# Antibody substitutions against an LprI family lysozyme inhibitor

The target was a lysozyme inhibitor LprI family protein from Pleomorphomonadaceae.

Target sequence: MTVCRRVVFSVLALTMATLSPAAGRAADPSFDCDRPKGEIETLICGDDELAALDVELAKAFAGALARSAANNVQDLRSSQDDWVKARNACRQADDKRGCAIDAYRKRLGEI

Starting antibody Fv, numbered sequentially along VH and along VL: VH: DVQLQESGPGLVKPSQSLSLTCSVTGYSKPRRSSWSWIRQFPGNKLEWMGYISHSGSTSFNPSLKSRFSITRDTSKNQFFLKLNSVTTEDTATYYCTRNFGHVSAFHFWGQGTSVTVSS VL: DIQLTQTTSSLSASLGDRVTISCRASQDVGVDLNWYQQKPDGTVKLLIYYAYLLKSGVPSRFTASGSGRDYSLAISNLEQEDIATYFCQQSDDSLTTFGGGTKLEIK

This is the structural model for those sequences.
Amino acid sequence: MTVCRRVVFSVLALTMATLSPAAGRAADPSFDCDRPKGEIETLICGDDELAALDVELAKAFAGALARSAANNVQDLRSSQDDWVKARNACRQADDKRGCAIDAYRKRLGEI
Amino acid sequence: DVQLQESGPGLVKPSQSLSLTCSVTGYSKPRRSSWSWIRQFPGNKLEWMGYISHSGSTSFNPSLKSRFSITRDTSKNQFFLKLNSVTTEDTATYYCTRNFGHVSAFHFWGQGTSVTVSS
Amino acid sequence: DIQLTQTTSSLSASLGDRVTISCRASQDVGVDLNWYQQKPDGTVKLLIYYAYLLKSGVPSRFTASGSGRDYSLAISNLEQEDIATYFCQQSDDSLTTFGGGTKLEIK
Repeated sequence: MTVCRRVVFSVLALTMATLSPAAGRAADPSFDCDRPKGEIETLICGDDELAALDVELAKAFAGALARSAANNVQDLRSSQDDWVKARNACRQADDKRGCAIDAYRKRLGEI
Repeated sequence: DVQLQESGPGLVKPSQSLSLTCSVTGYSKPRRSSWSWIRQFPGNKLEWMGYISHSGSTSFNPSLKSRFSITRDTSKNQFFLKLNSVTTEDTATYYCTRNFGHVSAFHFWGQGTSVTVSS
Repeated sequence: DIQLTQTTSSLSASLGDRVTISCRASQDVGVDLNWYQQKPDGTVKLLIYYAYLLKSGVPSRFTASGSGRDYSLAISNLEQEDIATYFCQQSDDSLTTFGGGTKLEIK
């Protein structure tokens, strides 16, 4: 009976509509945007995609710390400090936003 | 530095409404910030009450049902709590906080204001 | 609702000691767990966010660890200023909740 298939599709459509993103969930980055440390942090604070990437990376780095043996934790923290410096060097790029997006996506692949 | 200060009445009678103000200073530019109200009951239990986002969207703890609202005055950098129909169970210290990092990590807290609900 | 249990309500230690404060989640919250310090005067500060990340300005003698649903805050080289109540908080669910707190006393 073709009528039953139409009812099933209607139920699925209602279910998909309930998955819309909740309003007011725009992210801050993981750092304090009232005191950004330089031009690239200021850029991140004004950009939804960069702010979301920053949160994703902060969570990924926390997960990497959780998986690391005690003797490797300091090396991981030092490499993250070095990465932050490399990200902030994007202030010298012609496309600062693209440079920062690329830095985040590359780092997410490495950790 | 961002600083938060709660203010309002310390004593409220049962069945009345509680209104509190959070005043924010040290705020250099509007940012994507979320602000929360948190209360601490006698016996030290902490309860998150709800938040308001930089866009004005709100989310509330279901335990408060429809009694609770948050509003803001962006021209004065103030946020407001209103809790209707209070009982002695609403006796607590009330904190306002600033959230960031997309999740409800409460990075800055006000000093807290004590509210007693009593006849 | 996600419950956080801090089974130790009070803990005594000496200056210079290392202590560990435990928090168990009723389900896995991943890295969405935070730690707070509440001083006796009622002031509250964030210490650790995303389970492992030290907030800027917090001494490095504060560290955090976790395994499964068990999370820990460790404080080494205890100082007088560490007299406080310590709370865990989960932010994995839209309804964030707190542990019951662990009061640290210096004997």

Every structure and effect here was predicted, and none was measured.

## 1. VH positions 27 and 51

We begin with VH Tyr27→Trp/Tyr51→Trp, which left predicted affinity about the same. In CDR-H1, Tyr27 had rested against target Asp34, whereas tryptophan only grazed Arg35. In CDR-H2, Trp51 made a new contact with target Arg25. But the antibody shifted, and VH Arg98 and His102 let go of target Asp28 and Val55, so gains and losses may have cancelled. The starting design remained our template.

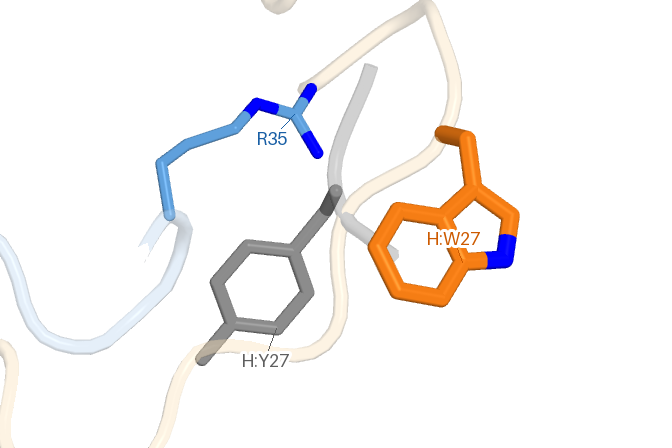
VH Tyr27→Trp near target Arg35, with the old binder overlaid on the new pose, the old side chain gray, the new one orange and target residues blue. Here and below, any dashes link polar atoms that lie close in one sampled model; the text counts only contacts that most of the models share.

## 2. VH position 27 and VL position 50

VH Tyr27→Lys/VL Tyr50→Asn was expected to reduce affinity sharply. Two rings disappeared, one from target Asp34 and the other, in CDR-L2, from helical Ala58 and Lys59. The variant could not be placed reliably on the target, and we cannot divide the blame between its substitutions.

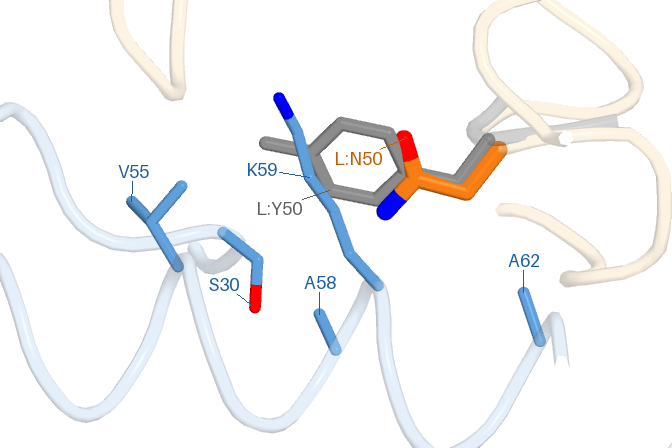
VL Tyr50→Asn with target Val55, Ala58, Lys59 and Ala62.

## 3. VH position 100 and VL position 52

With VH Phe100→Lys/VL Tyr52→Ile, predicted binding hardly changed. In CDR-H3, Phe100 had covered target Asp28, Phe31 and Asp32, and lysine kept only Asp28. In CDR-L2, isoleucine preserved the tyrosine's contacts with target Leu65 and Ala66 and added Ala62. The pose moved, VH His102 left target Val55, and VL Leu53 left Ala58. Neither substitution was retained.

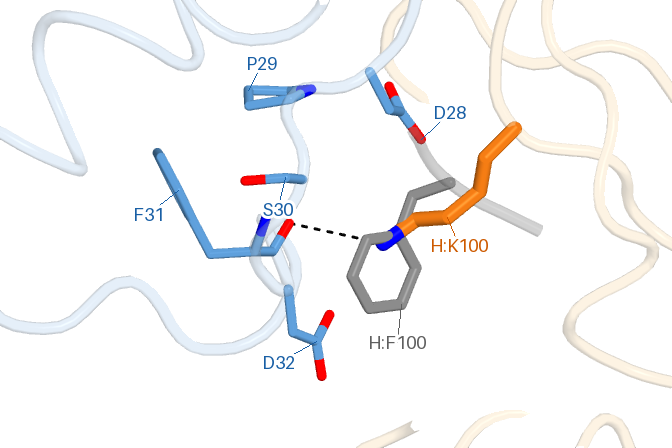
VH Phe100→Lys beside target Asp28, Phe31 and Asp32.

## 4. VH position 33 and VL position 52

The VH Ser33→Pro/VL Tyr52→Pro variant was a much poorer predicted binder. Ser33, in CDR-H1, had only brushed target Asp28, while Tyr52 lay against Leu65 and Ala66. No dependable binding arrangement emerged. Proline restricts the backbone and removes its amide hydrogen, so either loop may have been distorted.

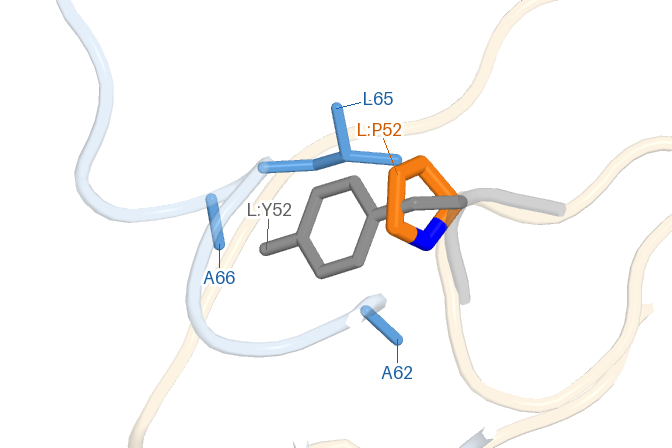
VL Tyr52→Pro with target Ala62, Leu65 and Ala66.

## 5. VL position 50

Next came VL Tyr50→Leu, an essentially equal predicted binder. Leucine touched target Ala58 and Lys59 just as tyrosine had, suggesting that a nonpolar side chain could do this job without a ring. As the pose adjusted, VH Arg32 reached target Asp28 and VL Asp92 paired with target Arg5. The template kept its tyrosine.

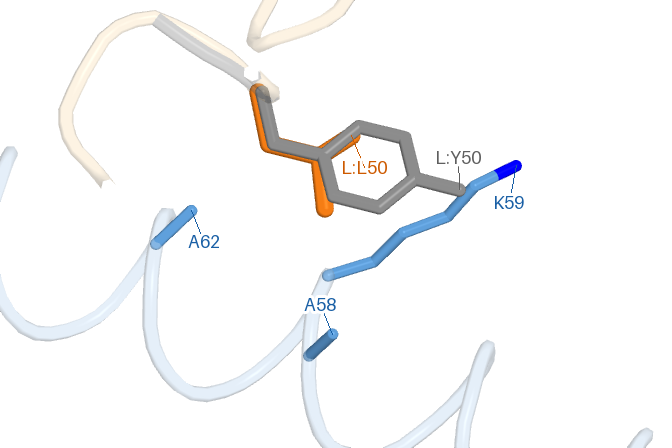
VL Tyr50→Leu against target Ala58, Lys59 and Ala62, with the old binder overlaid on the new pose.

## 6. VH positions 32 and 99

VH Arg32→Tyr/Asn99→Lys made little difference to expected affinity. Arg32, in CDR-H1, had touched target Ala26 and Ala27 and formed a salt bridge with Asp48; tyrosine kept only Ala27. Position 99, in CDR-H3, had no lasting contact either way. In the shifted pose, VH His102 picked up target Ala26 and VH Arg98 lost its bridge to Asp28. Two salt bridges thus went at no evident net cost, and the template stood.

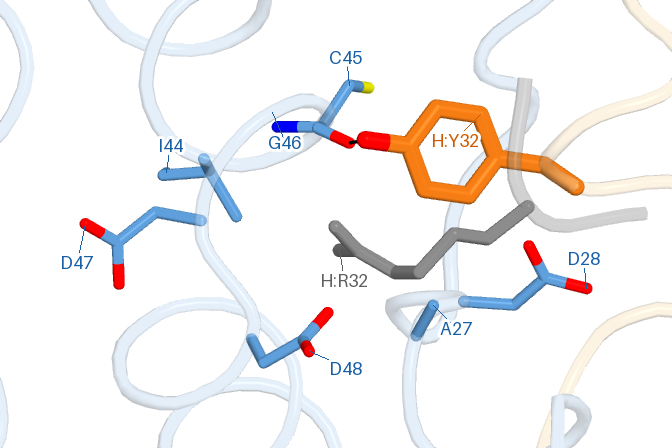
VH Arg32→Tyr with target Ala27, Asp28 and Asp48.

## 7. VH position 53

VH Ser53→Lys was expected to enhance affinity. Yet neither residue at this CDR-H2 position held on to the target, so the effect was probably indirect. The antibody repositioned, forming backbone hydrogen bonds from VH Gly26 to target Arg35 and from VH Arg31 to target Asp34, while VH Arg32 met target Cys33. VH Arg98 and Phe100 both released target Asp28. This variant became the template.

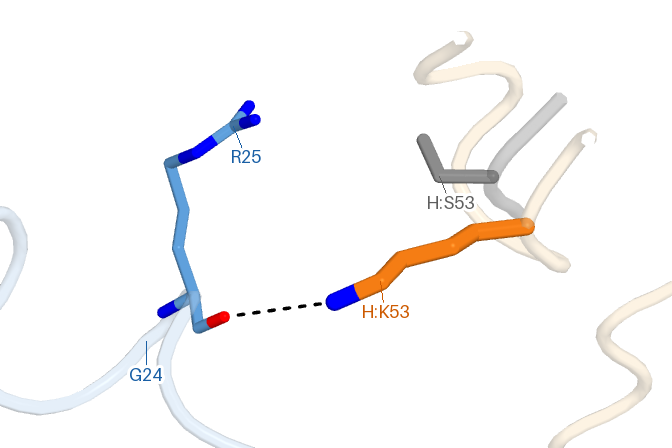
VH Ser53→Lys with target Gly24 and Arg25.

## 8. VL position 52

VL Tyr52→Leu gave a poorer predicted binder. The template's tyrosine now lay on target Ala62 and Ala66. Leucine touched Leu65 and Ala66 and made a backbone hydrogen bond to Arg77, while VH Gly26 lost its bond to target Arg35. Isoleucine had been tolerated here in a double variant, so we cannot conclude that a ring was essential.

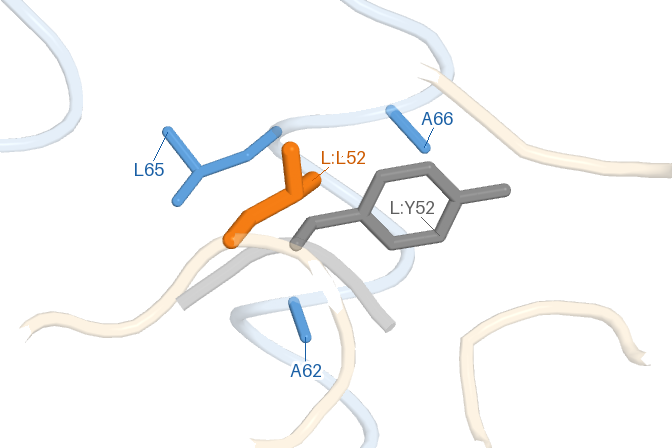
VL Tyr52→Leu beside target Ala62, Leu65 and Ala66.

## 9. VL position 53

One residue along, VL Leu53→Trp was expected to reduce affinity greatly. Leucine had sat against Phe61 and Ala62 on the target helix, a good nonpolar match. With tryptophan, the antibody's placement became uncertain, perhaps because the bulky indole did not fit.

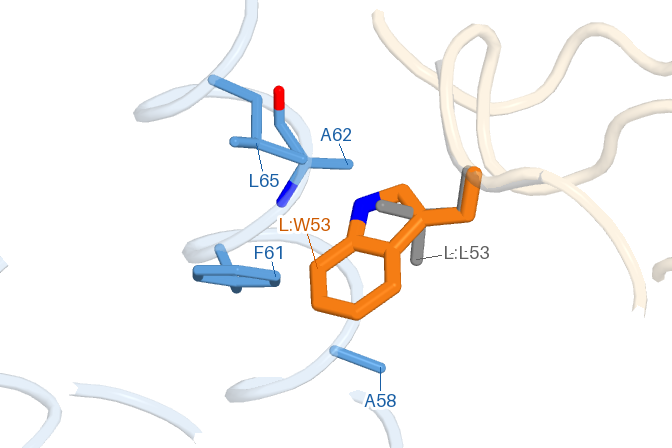
VL Leu53→Trp, overlaid on the template's pose, with target Ala58, Phe61, Ala62 and Leu65.

## 10. VL position 32

In CDR-L1, VL Asp32→Tyr produced a poorer predicted binder. Aspartate had formed a salt bridge with target Lys59. Tyrosine hydrogen-bonded to that lysine and leaned on both it and Arg5. Nearby, VL Val31 lost target Lys59, and VL Tyr52 gained a backbone hydrogen bond to target Arg77. The added contacts apparently could not replace the charge pair.

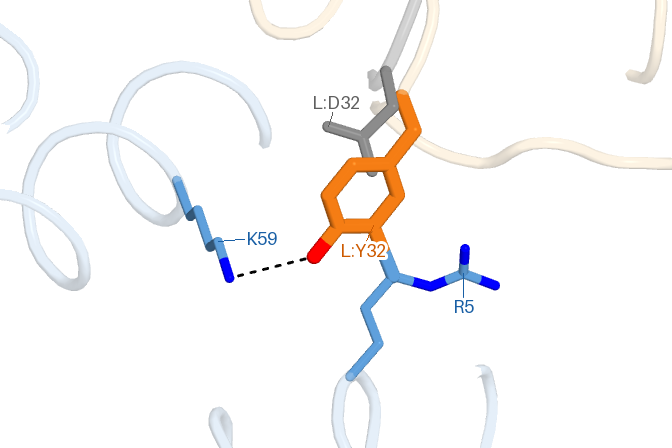
VL Asp32→Tyr with target Arg5 and Lys59.

## 11. VL position 50

The VL Tyr50→Gln variant was a far poorer predicted binder, with no trustworthy pose. Remember that leucine had covered target Ala58 and Lys59 without penalty. A polar amide was probably a bad partner for the alanine's methyl group and the lysine's hydrocarbon stem, which would also fit the earlier asparagine-containing variant.

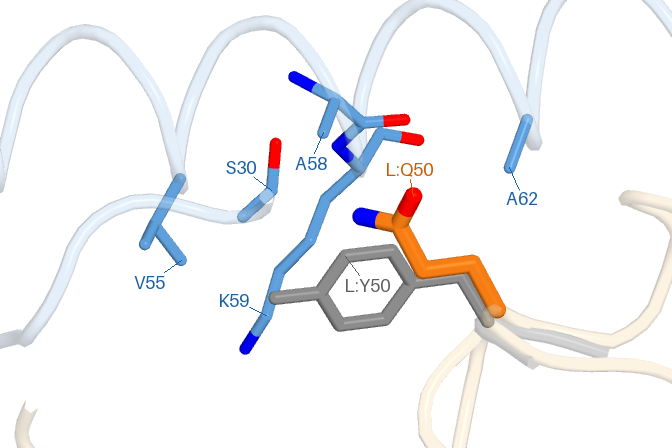
VL Tyr50→Gln, overlaid on the template's pose, with target Ala58, Lys59 and Ala62.

## 12. VL position 31

VL Val31→Gly was expected to reduce affinity substantially. This CDR-L1 valine had nestled against target Lys59 and Ala62, and without it no convincing complex was modelled. Glycine removed the nonpolar side chain and may also have loosened the loop carrying VL Asp32.

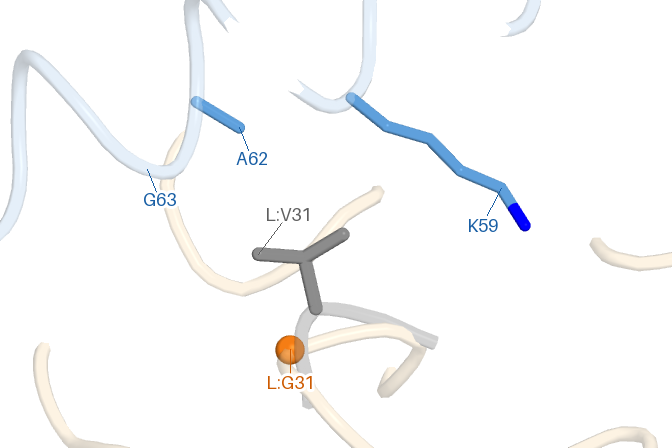
VL Val31→Gly, overlaid on the template's pose, with target Lys59, Ala62 and Gly63.

## 13. VL position 50

VL Tyr50→Trp was a poorer predicted binder than the template. Tryptophan kept target Ala58 and Lys59 and extended to Ser30 and Val55. VL Tyr52 gained a backbone hydrogen bond to target Arg77, while VH Arg32 lost target Cys33. The contacts do not readily explain the decline, though tryptophan may have been too large where tyrosine and leucine fitted.

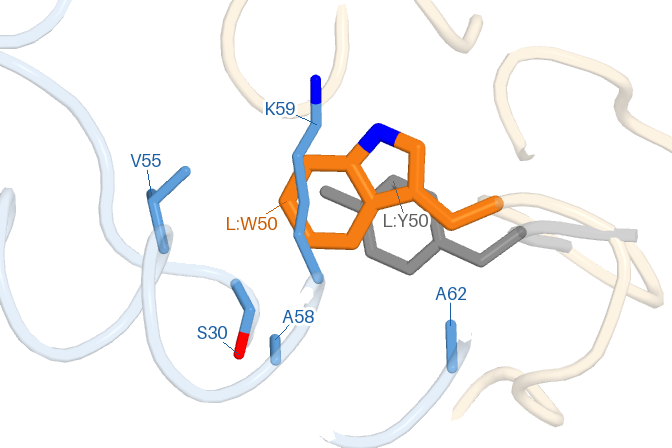
VL Tyr50→Trp with target Ser30, Val55, Ala58 and Lys59.

## 14. VL position 55

VL Lys55→Trp was expected to enhance affinity greatly. This CDR-L2 lysine had made no persistent contact, but tryptophan spread across target Ser30, Phe31 and Asp32. Its broad face plausibly buried loop surface that the lysine had left unused.

The pose changed too. VH Val2 met target Asp34, VH Ser33 hydrogen-bonded to target Asp28, and VL Tyr52 made a backbone hydrogen bond to target Arg77. In exchange, VH Gly26, Tyr27 and Arg31 gave up contacts with target Asp34 and Arg35. Trp55 joined VH Lys53 in the template.

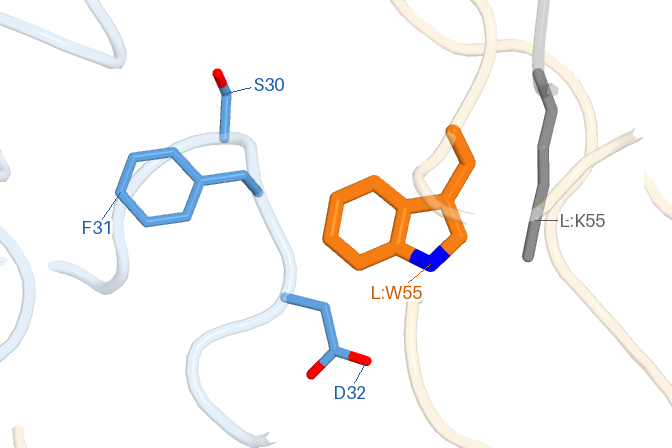
VL Lys55→Trp against target Ser30, Phe31 and Asp32.

## 15. VH position 54 and VL position 96

VH His54→Tyr/VL Thr96→Tyr yielded a better predicted binder. Neither position, in CDR-H2 and CDR-L3 respectively, engaged the target steadily before or after, and VL Tyr52 even lost target Ala62. The contacts leave this gain unexplained, and neither substitution can claim it alone. Both entered the template.

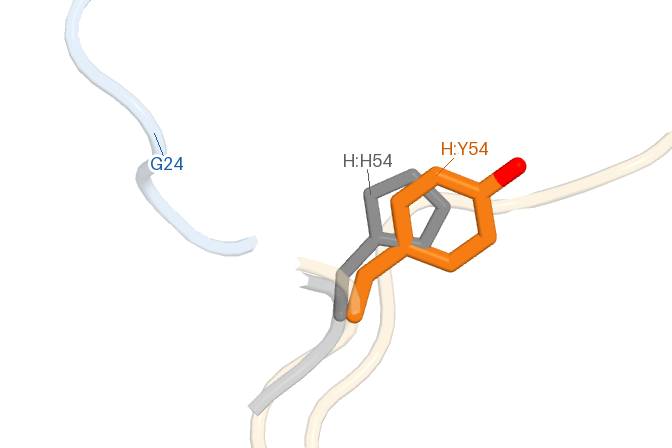
VH His54→Tyr with target Gly24.

## 16. VL positions 52 and 55

VL Tyr52→Glu/Trp55→Tyr was expected to reduce affinity severely, and its binding mode was unresolved. Glutamate introduced a charge where tyrosine had covered nonpolar target Leu65 and Ala66 and made a backbone hydrogen bond to Arg77. Meanwhile, a smaller ring replaced the tryptophan on target Ser30, Phe31 and Asp32. Either change could have been responsible.

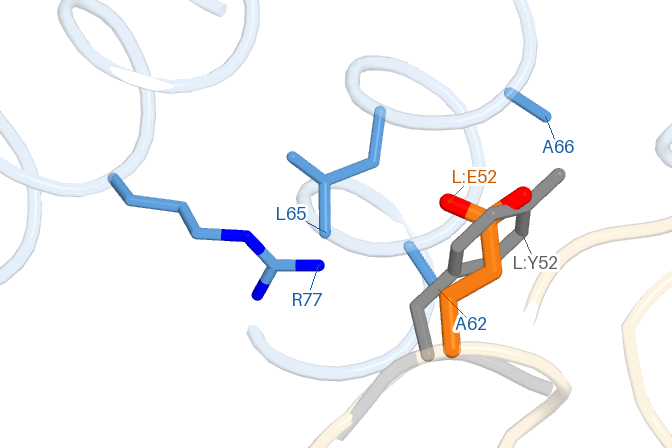
VL Tyr52→Glu with target Ala62, Leu65, Ala66 and Arg77.

## 17. VH position 33

VH Ser33→Gly made a much poorer predicted binder. Serine's hydrogen bond to target Asp28 gave way to a backbone one, and the antibody shifted. VH Phe100 traded target Asp28 and Ser30 for Asp32, and VH His107 lost Asp28, although VH Arg32 gained Asp28 and a hydrogen bond to the Ala27 backbone. The serine hydroxyl may have helped organize this region.

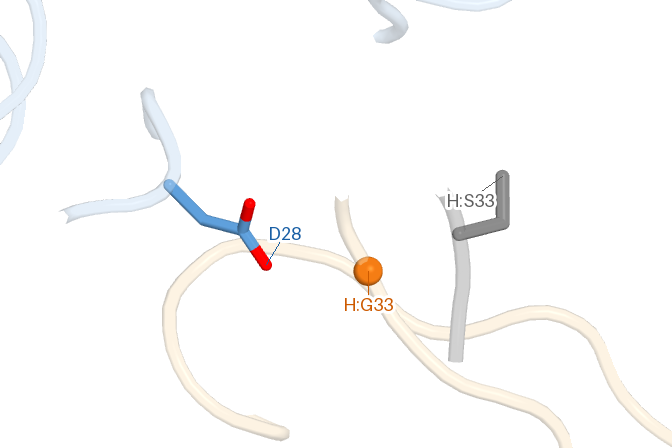
VH Ser33→Gly beside target Asp28, with the old binder overlaid on the new pose.

## What the predictions favored

The best design was variant 15, carrying VH Ser53→Lys/His54→Tyr and VL Lys55→Trp/Thr96→Tyr. It was a far better predicted binder than the starting antibody, with a confidently modelled interface.

Final sequence: VH: DVQLQESGPGLVKPSQSLSLTCSVTGYSKPRRSSWSWIRQFPGNKLEWMGYIKYSGSTSFNPSLKSRFSITRDTSKNQFFLKLNSVTTEDTATYYCTRNFGHVSAFHFWGQGTSVTVSS VL: DIQLTQTTSSLSASLGDRVTISCRASQDVGVDLNWYQQKPDGTVKLLIYYAYLLWSGVPSRFTASGSGRDYSLAISNLEQEDIATYFCQQSDDSLYTFGGGTKLEIK

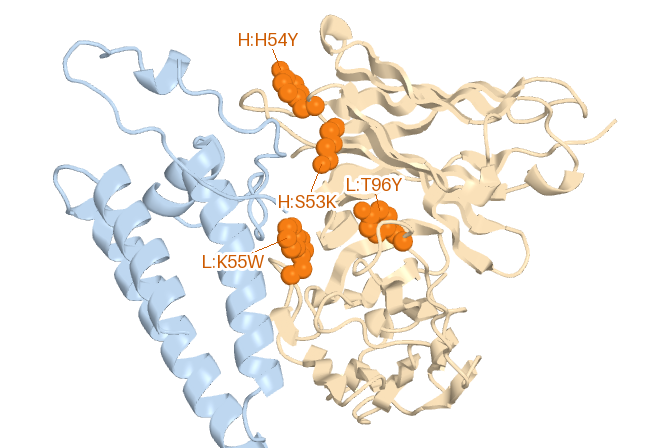
The whole final complex, with the target pale blue, the binder pale orange and side chains differing from the start as orange spheres.

So what did this target want? On its helix, from Ala58 to Ala66, the predictions favored fitted, largely nonpolar side chains: valine at VL 31, tyrosine or leucine at VL 50, tyrosine at VL 52 and leucine at VL 53. They also favored a negative charge at VL 32, opposite target Lys59.

On the target's loop, they favored tryptophan at VL 55 over Ser30, Phe31 and Asp32, and serine at VH 33 bonding to Asp28. VH Phe100 lay on this loop too, and VH Asp1, Arg32 and Arg98 formed salt bridges with target Arg35, Asp48 and Asp28, though none was shown to be essential. VH Lys53 and the VH Tyr54/VL Tyr96 pair helped without steady contact.

The predictions argued against a polar amide at VL 50, tryptophan at VL 50 or 53, leucine at VL 52, tyrosine at VL 32, and glycine at VL 31 or VH 33. Added bulk was favored where it reached unused loop surface, and disfavored where the helix was already covered.